# A minibinder interface on a SecDF P1 head subdomain protein

The target was a SecDF P1 head subdomain domain-containing protein from Pedobacter.

Target sequence: MKALVNTILILIISFGNALSDVPKNKLQSGWYLITDNKTSTSIKLNKSDKVYMIEKEIFISVKSIAHMEVAMERYGNRNNPILNFTLDSDASSKLGSLSSGFNTNRQMGLIINNKLIQVVTIFGEFSGNKISLAGKFTKEELLKLKTSIEDEKH

Starting binder sequence: SKELEKILKELDKVDKGDMKKVAKAMKKVIKKVEKKGIKISKRDLIKEIFKRLLKKPKLDVDELLQFPGFNNEEYNKILKEAVDELE

A model of the two together, with the target as the first chain:
Amino acid sequence: MKALVNTILILIISFGNALSDVPKNKLQSGWYLITDNKTSTSIKLNKSDKVYMIEKEIFISVKSIAHMEVAMERYGNRNNPILNFTLDSDASSKLGSLSSGFNTNRQMGLIINNKLIQVVTIFGEFSGNKISLAGKFTKEELLKLKTSIEDEKH
Amino acid sequence: SKELEKILKELDKVDKGDMKKVAKAMKKVIKKVEKKGIKISKRDLIKEIFKRLLKKPKLDVDELLQFPGFNNEEYNKILKEAVDELE
Repeated sequence: MKALVNTILILIISFGNALSDVPKNKLQSGWYLITDNKTSTSIKLNKSDKVYMIEKEIFISVKSIAHMEVAMERYGNRNNPILNFTLDSDASSKLGSLSSGFNTNRQMGLIINNKLIQVVTIFGEFSGNKISLAGKFTKEELLKLKTSIEDEKH
Repeated sequence: SKELEKILKELDKVDKGDMKKVAKAMKKVIKKVEKKGIKISKRDLIKEIFKRLLKKPKLDVDELLQFPGFNNEEYNKILKEAVDELE
């Protein structure tokens, strides 16, 4: 089962960029809601063969990130690098509204530089103003993502 | 309790390749515990859910970190506690 998500997707994204008028289809970096609507834009998860459909309008832009920090967090005998985002109040409110109601299984995907970096599943009601990018990322990868976001925000 | 353990067993066969199904199973467990009036705090229930998911079907920490949850800092703390209790 885990092997199903490991197939290469970068080639399709890179190939699409090489064939189009860049930035004709360049996506703003940020979080996009995932949809089941098959007529929506498709994008493959980075380093996977899994394909998702995204809503056209960005849900939360990276411009709504007030602060970013890469930290090392301990879980038992391992350390995980985590990229922490502090959201502005408007973005925090949008995520709170999306996550209200216990029956939602909505997903959102983080897109940076036309790459779908991670799809997360909304679970429970969001409160506060912080969200994280974590998982099978190296500290170096997270620092590069942070830099890419900083560059786009300017 | 034996009743809580029975409800938590529903997590054992969740398809970890589908995080929507994992989230749905977690929500179903929470609703069942509340409906049956089992005395456990929501925080402790989430911790027991994480412990169960880490044992069988063997989700790892990286997979559980994909849930941004209600309060990312609180989820992170609960997950650290769950891992510590299993180790």

All structures and changes in binding described here were predicted, not measured.

## The binder's fourth helix

The first step, P68→L with G69→E in binder helix 4, merited a look because it severely impaired predicted binding. P68 had rested against target V120 and I131, while G69 had grazed target F123, E125 and F126. The variant could not be placed reliably on the target, perhaps because the larger side chains crowded a close approach. The starting design remained the running best.

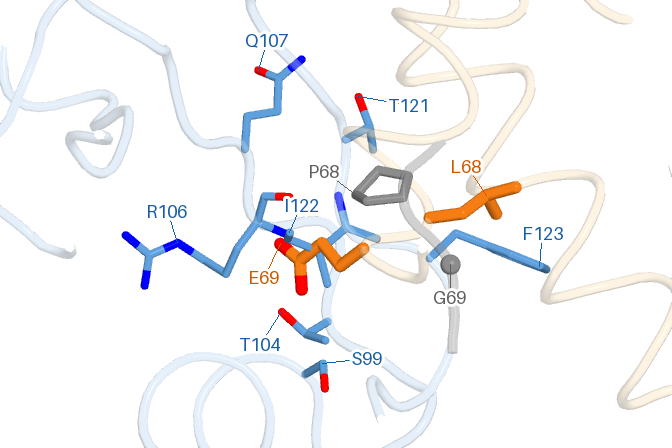
P68→L and G69→E laid onto the earlier pose near target T121, I122 and F123, with old side chains gray, new ones orange and target residues blue. Only one of the repeated predictions is pictured each time, with dashes for its possible hydrogen bonds; the discussion ignores those that don't recur across predictions.

In terms of predicted binding, P57→G with P68→A was an improvement over the running best. Loop position 57 stayed clear of the target. A68 exchanged the proline's contacts with target V120 and I131 for backbone hydrogen bonds to target T121 and F123, plausibly helped by the amide hydrogen that proline lacks. Binder Q66 also reached target Q118 and binder V83 met target Y75, although binder N76 lost its hydrogen bond to that tyrosine. Both replacements were carried forward.

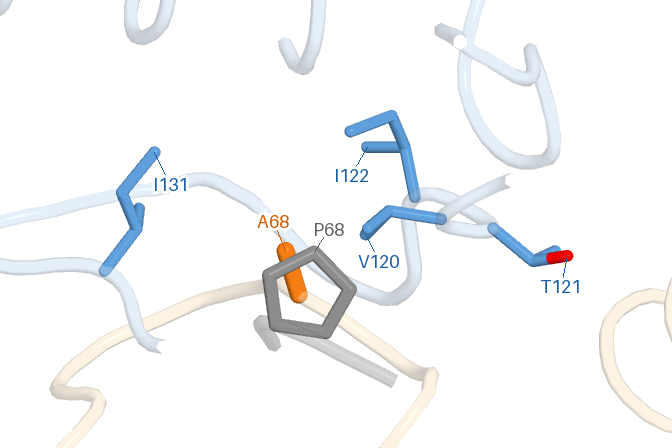
P68→A beside target V120, T121, I122 and I131.

## The flanking helices

The computed outcome of K27→Q with K80→L for engagement of the target was a loss. In helix 2, K27 had hydrogen-bonded to target T104, whereas glutamine turned to the backbone of target F102, keeping contact with target F123. In helix 5, L80 still lay against target Y75 but could not form the lysine's salt bridge to target E73. Either lost polar interaction might have mattered, and the pair was dropped.

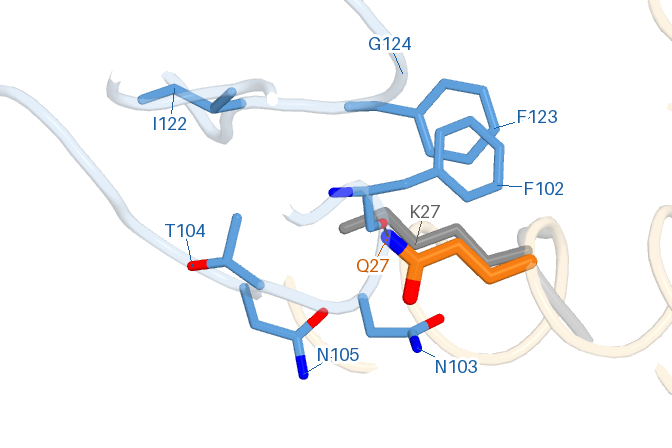
K27→Q among target F102, T104 and F123.

Owing to N76→I with V83→R, both in helix 5, the modelled complex weakened greatly. N76 had skimmed target Y75 and S132, and isoleucine only brushed target I82. R83 gave up the valine's nonpolar contact with target Y75 and found no lasting partner. The backbone bonds from binder Q66 and A68 to target T121 also disappeared, suggesting a disturbance that reached helix 4. Neither replacement was kept.

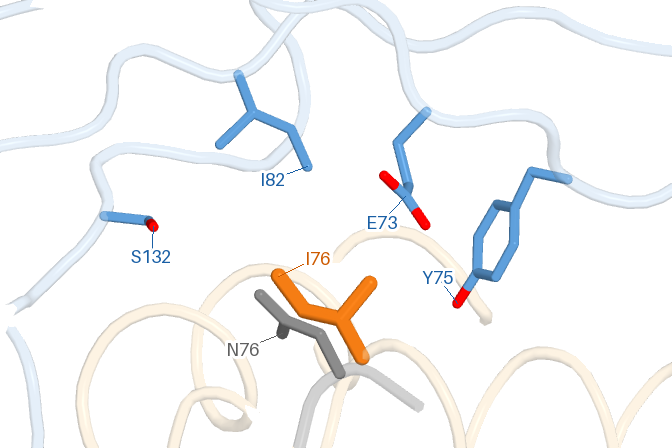
N76→I near target E73, Y75, I82 and S132.

Per the model, M19→L with Y75→H in the binder probably lowered affinity for the target. L19, in helix 2, settled against target T121, which methionine had hardly reached. However, the smaller, more polar H75 lost the tyrosine's contact with target F123, and binder K27 lost its bond to the backbone of target T104. These losses seemingly outweighed the gain, and the running best stood.

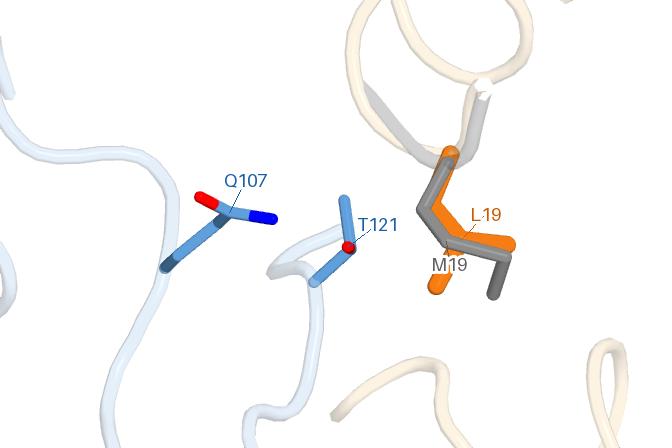
M19→L beside target Q107 and T121.

## Helices 4 and 5 against the target's strands

F70→Y with D84→P deserved attention because it left predicted binding about the same even as the pose shifted. In helix 4, F70 had touched target F123 and made backbone bonds to target E125 and S127. Y70 instead lay among target W31, M108, V120 and I131, hydrogen-bonding to W31. In helix 5, P84 turned a glancing contact with target G76 into a firmer one. Binder G69 gained backbone bonding to target S132, but binder V61 and L65 lost contact with target Y75 and A134, respectively. The changes apparently balanced, and the pair was not adopted.

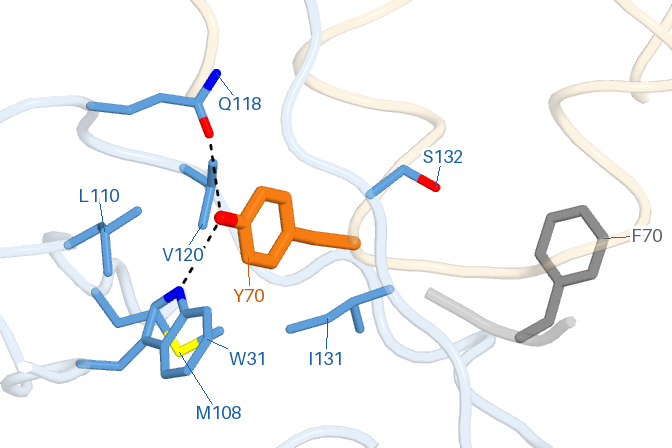
F70→Y among target W31, M108, V120 and I131, with the old binder laid onto the new pose.

For computed binding, V61→I with N76→L was an advance on the running best. I61, in helix 4, kept the valine's contact with target R78 but left target Y75. L76 lay against target I82, a nonpolar partner that asparagine had not engaged. Helix 4 also changed partners: Q66 bonded to the backbone of target V119 instead of T121, and G69 paired with the backbone of target S132. The improvement could not be assigned to one replacement, and both entered the running best.

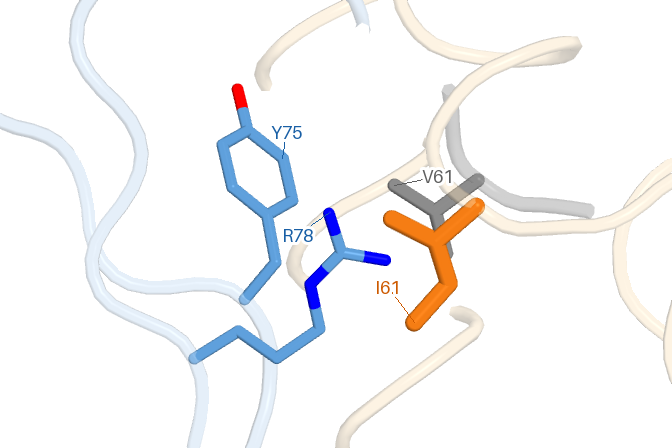
V61→I beside target Y75 and R78.

## The contacts around target F123 and I82

The predicted result of K27→R with I30→V, both in helix 2, was essentially no change in engagement. K27 had lain along target F123 and bonded to its backbone. Arginine preserved this and added hydrogen bonds to target N105 and the backbones of T104 and I122, while the shorter V30 moved from target F123 to F102. The richer network brought no net benefit, possibly because the valine offset it, and the running best was retained.

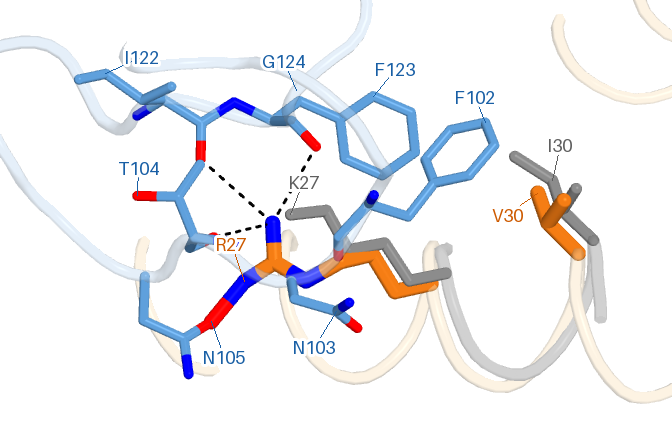
K27→R and I30→V near target F102, T104, N105, I122 and F123.

With L65→M and L76→F, the predicted complex weakened sharply. M65, in helix 4, kept the leucine's contacts with target Y75, N80 and A134 and extended to I82. F76 spread from target I82 onto Y75, S132 and A134. Both side chains thus reached the same patch, and crowding may explain why added contact was unfavorable. Binder N71 also lost its bond to the backbone of target T121. The pair was discarded.

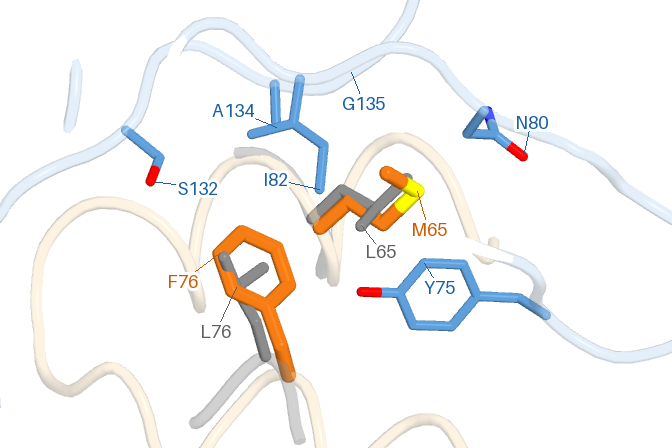
L65→M and L76→F against target Y75, N80, I82, S132 and A134.

According to the model, N72→A with L76→R probably reduced affinity. Loop position 72 made only glancing contacts either way. R76 still touched target I82 and added a salt bridge to target E73 and a hydrogen bond to S132. Yet binder Q66 and N71 lost their bonds to the backbones of target V119 and T121, and binder F70 left target I131. The new polar contacts seemed to come at the expense of helix 4, and neither replacement was retained.

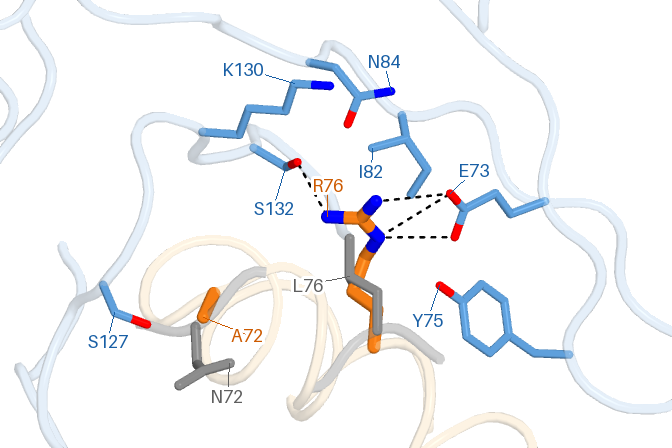
N72→A and L76→R near target E73, I82, S127, K130 and S132.

## The side chains of helix 4 and their neighbors

Binder F70→Y with E73→K was informative because it hardly moved predicted binding. In the running best, F70 already sat among target L95, M108, V120 and I131. Tyrosine occupied much the same hydrophobic pocket, leaving L95 and bonding to target W31, while binder N71 lost its hold on target T121 and F123. In helix 5, E73 had only skirted target S127 through K130, and lysine made no lasting contact. The pocket appeared to accept either ring, and the running best was unchanged.

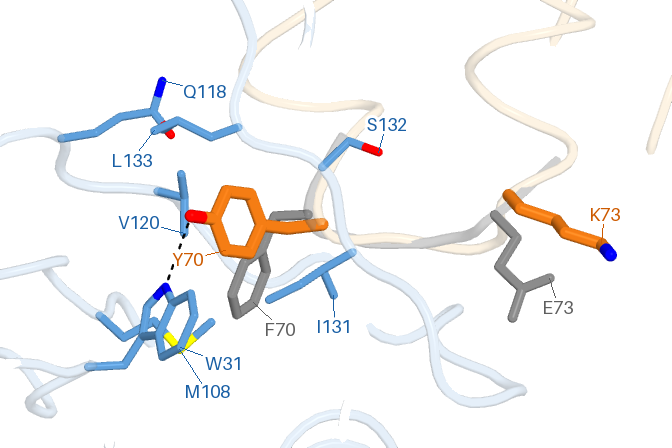
F70→Y and E73→K, shown with target W31, M108, V120 and I131.

In terms of expected binding, binder L65→M with Y75→M was a step backward from the running best. M65 again added target I82 to the leucine's contacts, and M75 touched target F123 as tyrosine had. The contacts did not explain the loss, though flexible methionines may cost more to hold in place. Both replacements were set aside.

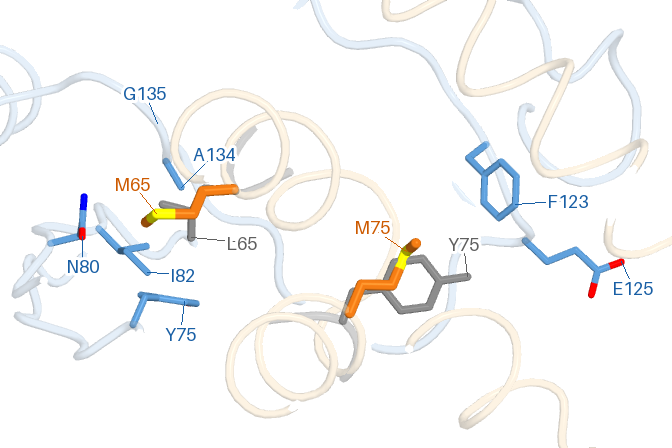
L65→M and Y75→M with target Y75, N80, I82, F123 and A134.

For engagement of the target, the modelled outcome of L65→S with N71→W was a large loss. Serine only faintly reached the patch around target Y75 and A134 that leucine had covered. N71 had hydrogen-bonded to the backbones of target T121 and F123, whereas tryptophan lay across target I122 through F126 without those bonds. Binder F70 also lost target I131. Added bulk apparently could not make up for the missing bonds and nonpolar cover, and the pair was rejected.

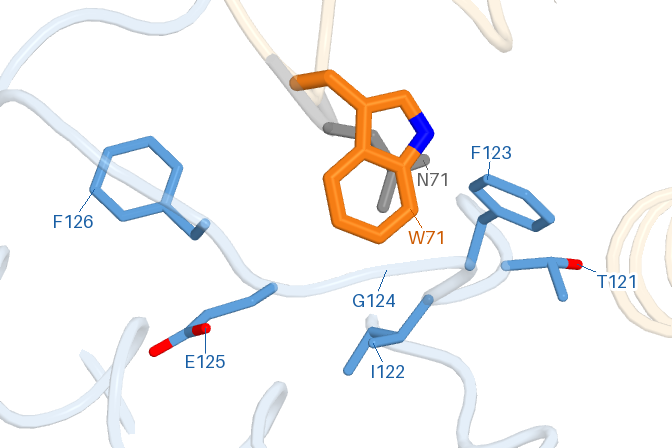
N71→W along target T121 through F126.

As a result of I61→V with L76→S, the computed complex weakened. V61 regained target Y75 alongside R78, and S76 traded the leucine's contact with target I82 for a hydrogen bond to target Y75. The arrangement resembled that of the starting design, consistent with a preference for the larger aliphatic pair. I61 and L76 stayed in the running best.

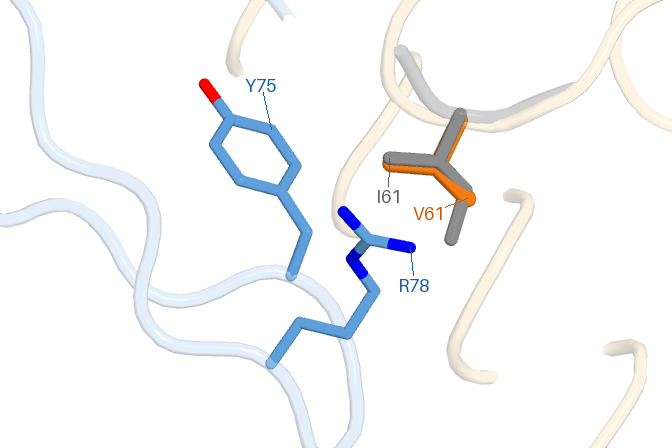
I61→V beside target Y75 and R78.

## The contacts at target N105 and S132

By the model's estimate, A23→S with E74→I probably boosted affinity. In helix 2, A23 had been on the fringe of target T121 and F123, and serine supplied a hydrogen bond to target N105. Position 74, in helix 5, had no lasting target contact either way, while binder Q66 gained target V120. The serine offered the more direct explanation, but an indirect effect of isoleucine could not be excluded. Both were carried forward.

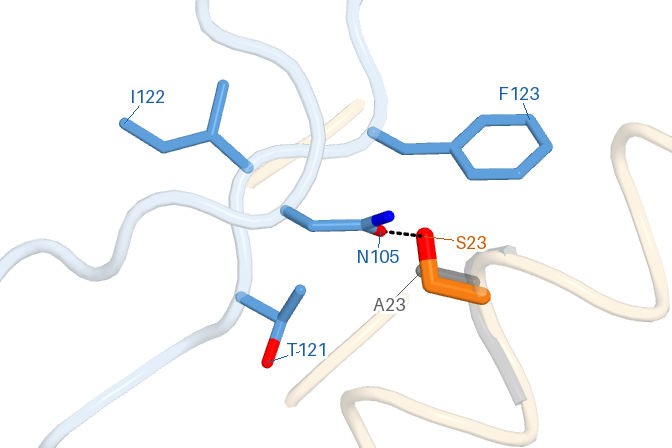
A23→S near target N105, T121 and F123.

D18→V with G69→S was worth examining because it impaired predicted binding. Loop position 18 remained away from the target. S69 kept the glycine's backbone pairing with target S132 and added further bonding and contact there. However, binder K24 lost target N105, binder Q66 lost target V120, and the salt bridge from binder K42 to target E125 broke. Even a small side chain at 69 may have nudged the binder out of position, though the valine's role was unresolved. The pair was not kept.

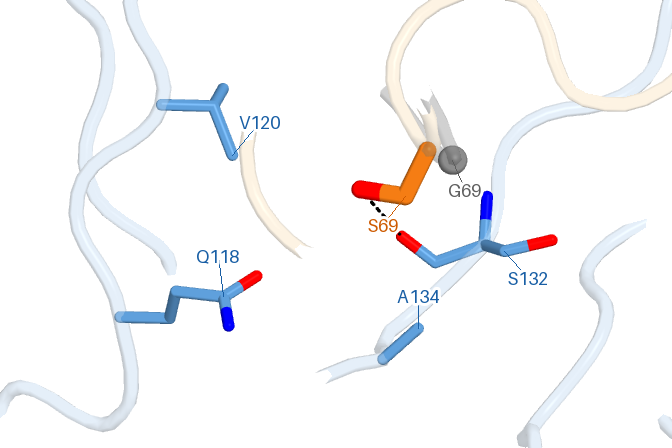
G69→S near target Q118, V120, S132 and A134.

## What the target favored in a binder

The best design overall carried A23→S, P57→G, V61→I, P68→A, E74→I and N76→L. Its predicted binding was far better than at the start, and its interface was modelled with confidence.

Final binder sequence: SKELEKILKELDKVDKGDMKKVSKAMKKVIKKVEKKGIKISKRDLIKEIFKRLLKKGKLDIDELLQFAGFNNEIYLKILKEAVDELE

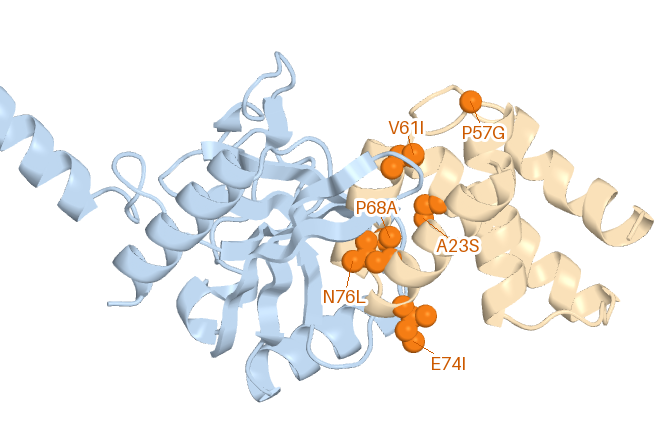
The whole final complex, with the target pale blue, the binder pale orange and the side chains that differ from the start as orange spheres.

Because replacements came in pairs, preferences at single positions remained inferences. The predictions favored an interface centered on binder helix 4, with an aromatic ring at 70 in the pocket of target W31, L95, M108, V120 and I131. Around it, they favored alanine at 68, glycine at 69 against the backbone of target S132, and Q66 and N71 bonding to the target backbone at V119, T121 and F123. Leucine at 65 suited the patch of target Y75 and A134, with I61 and the acidic D62 meeting target R78.

On the flanks, target F123 was enclosed by binder M26, I30, F67 and Y75 and a long basic side chain at 27. Target Y75 was covered by binder L79, K80 and V83. Serine at 23 bonded to target N105, and the lysines at 42 and 80 paired with target E125 and E73. Leucine was favored at 76, although its contact with target I82 was not prominent in the final model.

The predictions disfavored variants that enlarged binder positions 69 or 71, put leucine at 68, or replaced L65, Y75, K80 or V83. The same held for those with isoleucine, phenylalanine, arginine or serine at 76. Additional contacts were a poor guide to predicted binding, especially when they came at the cost of the hydrogen bonds between helix 4 and the target's backbone.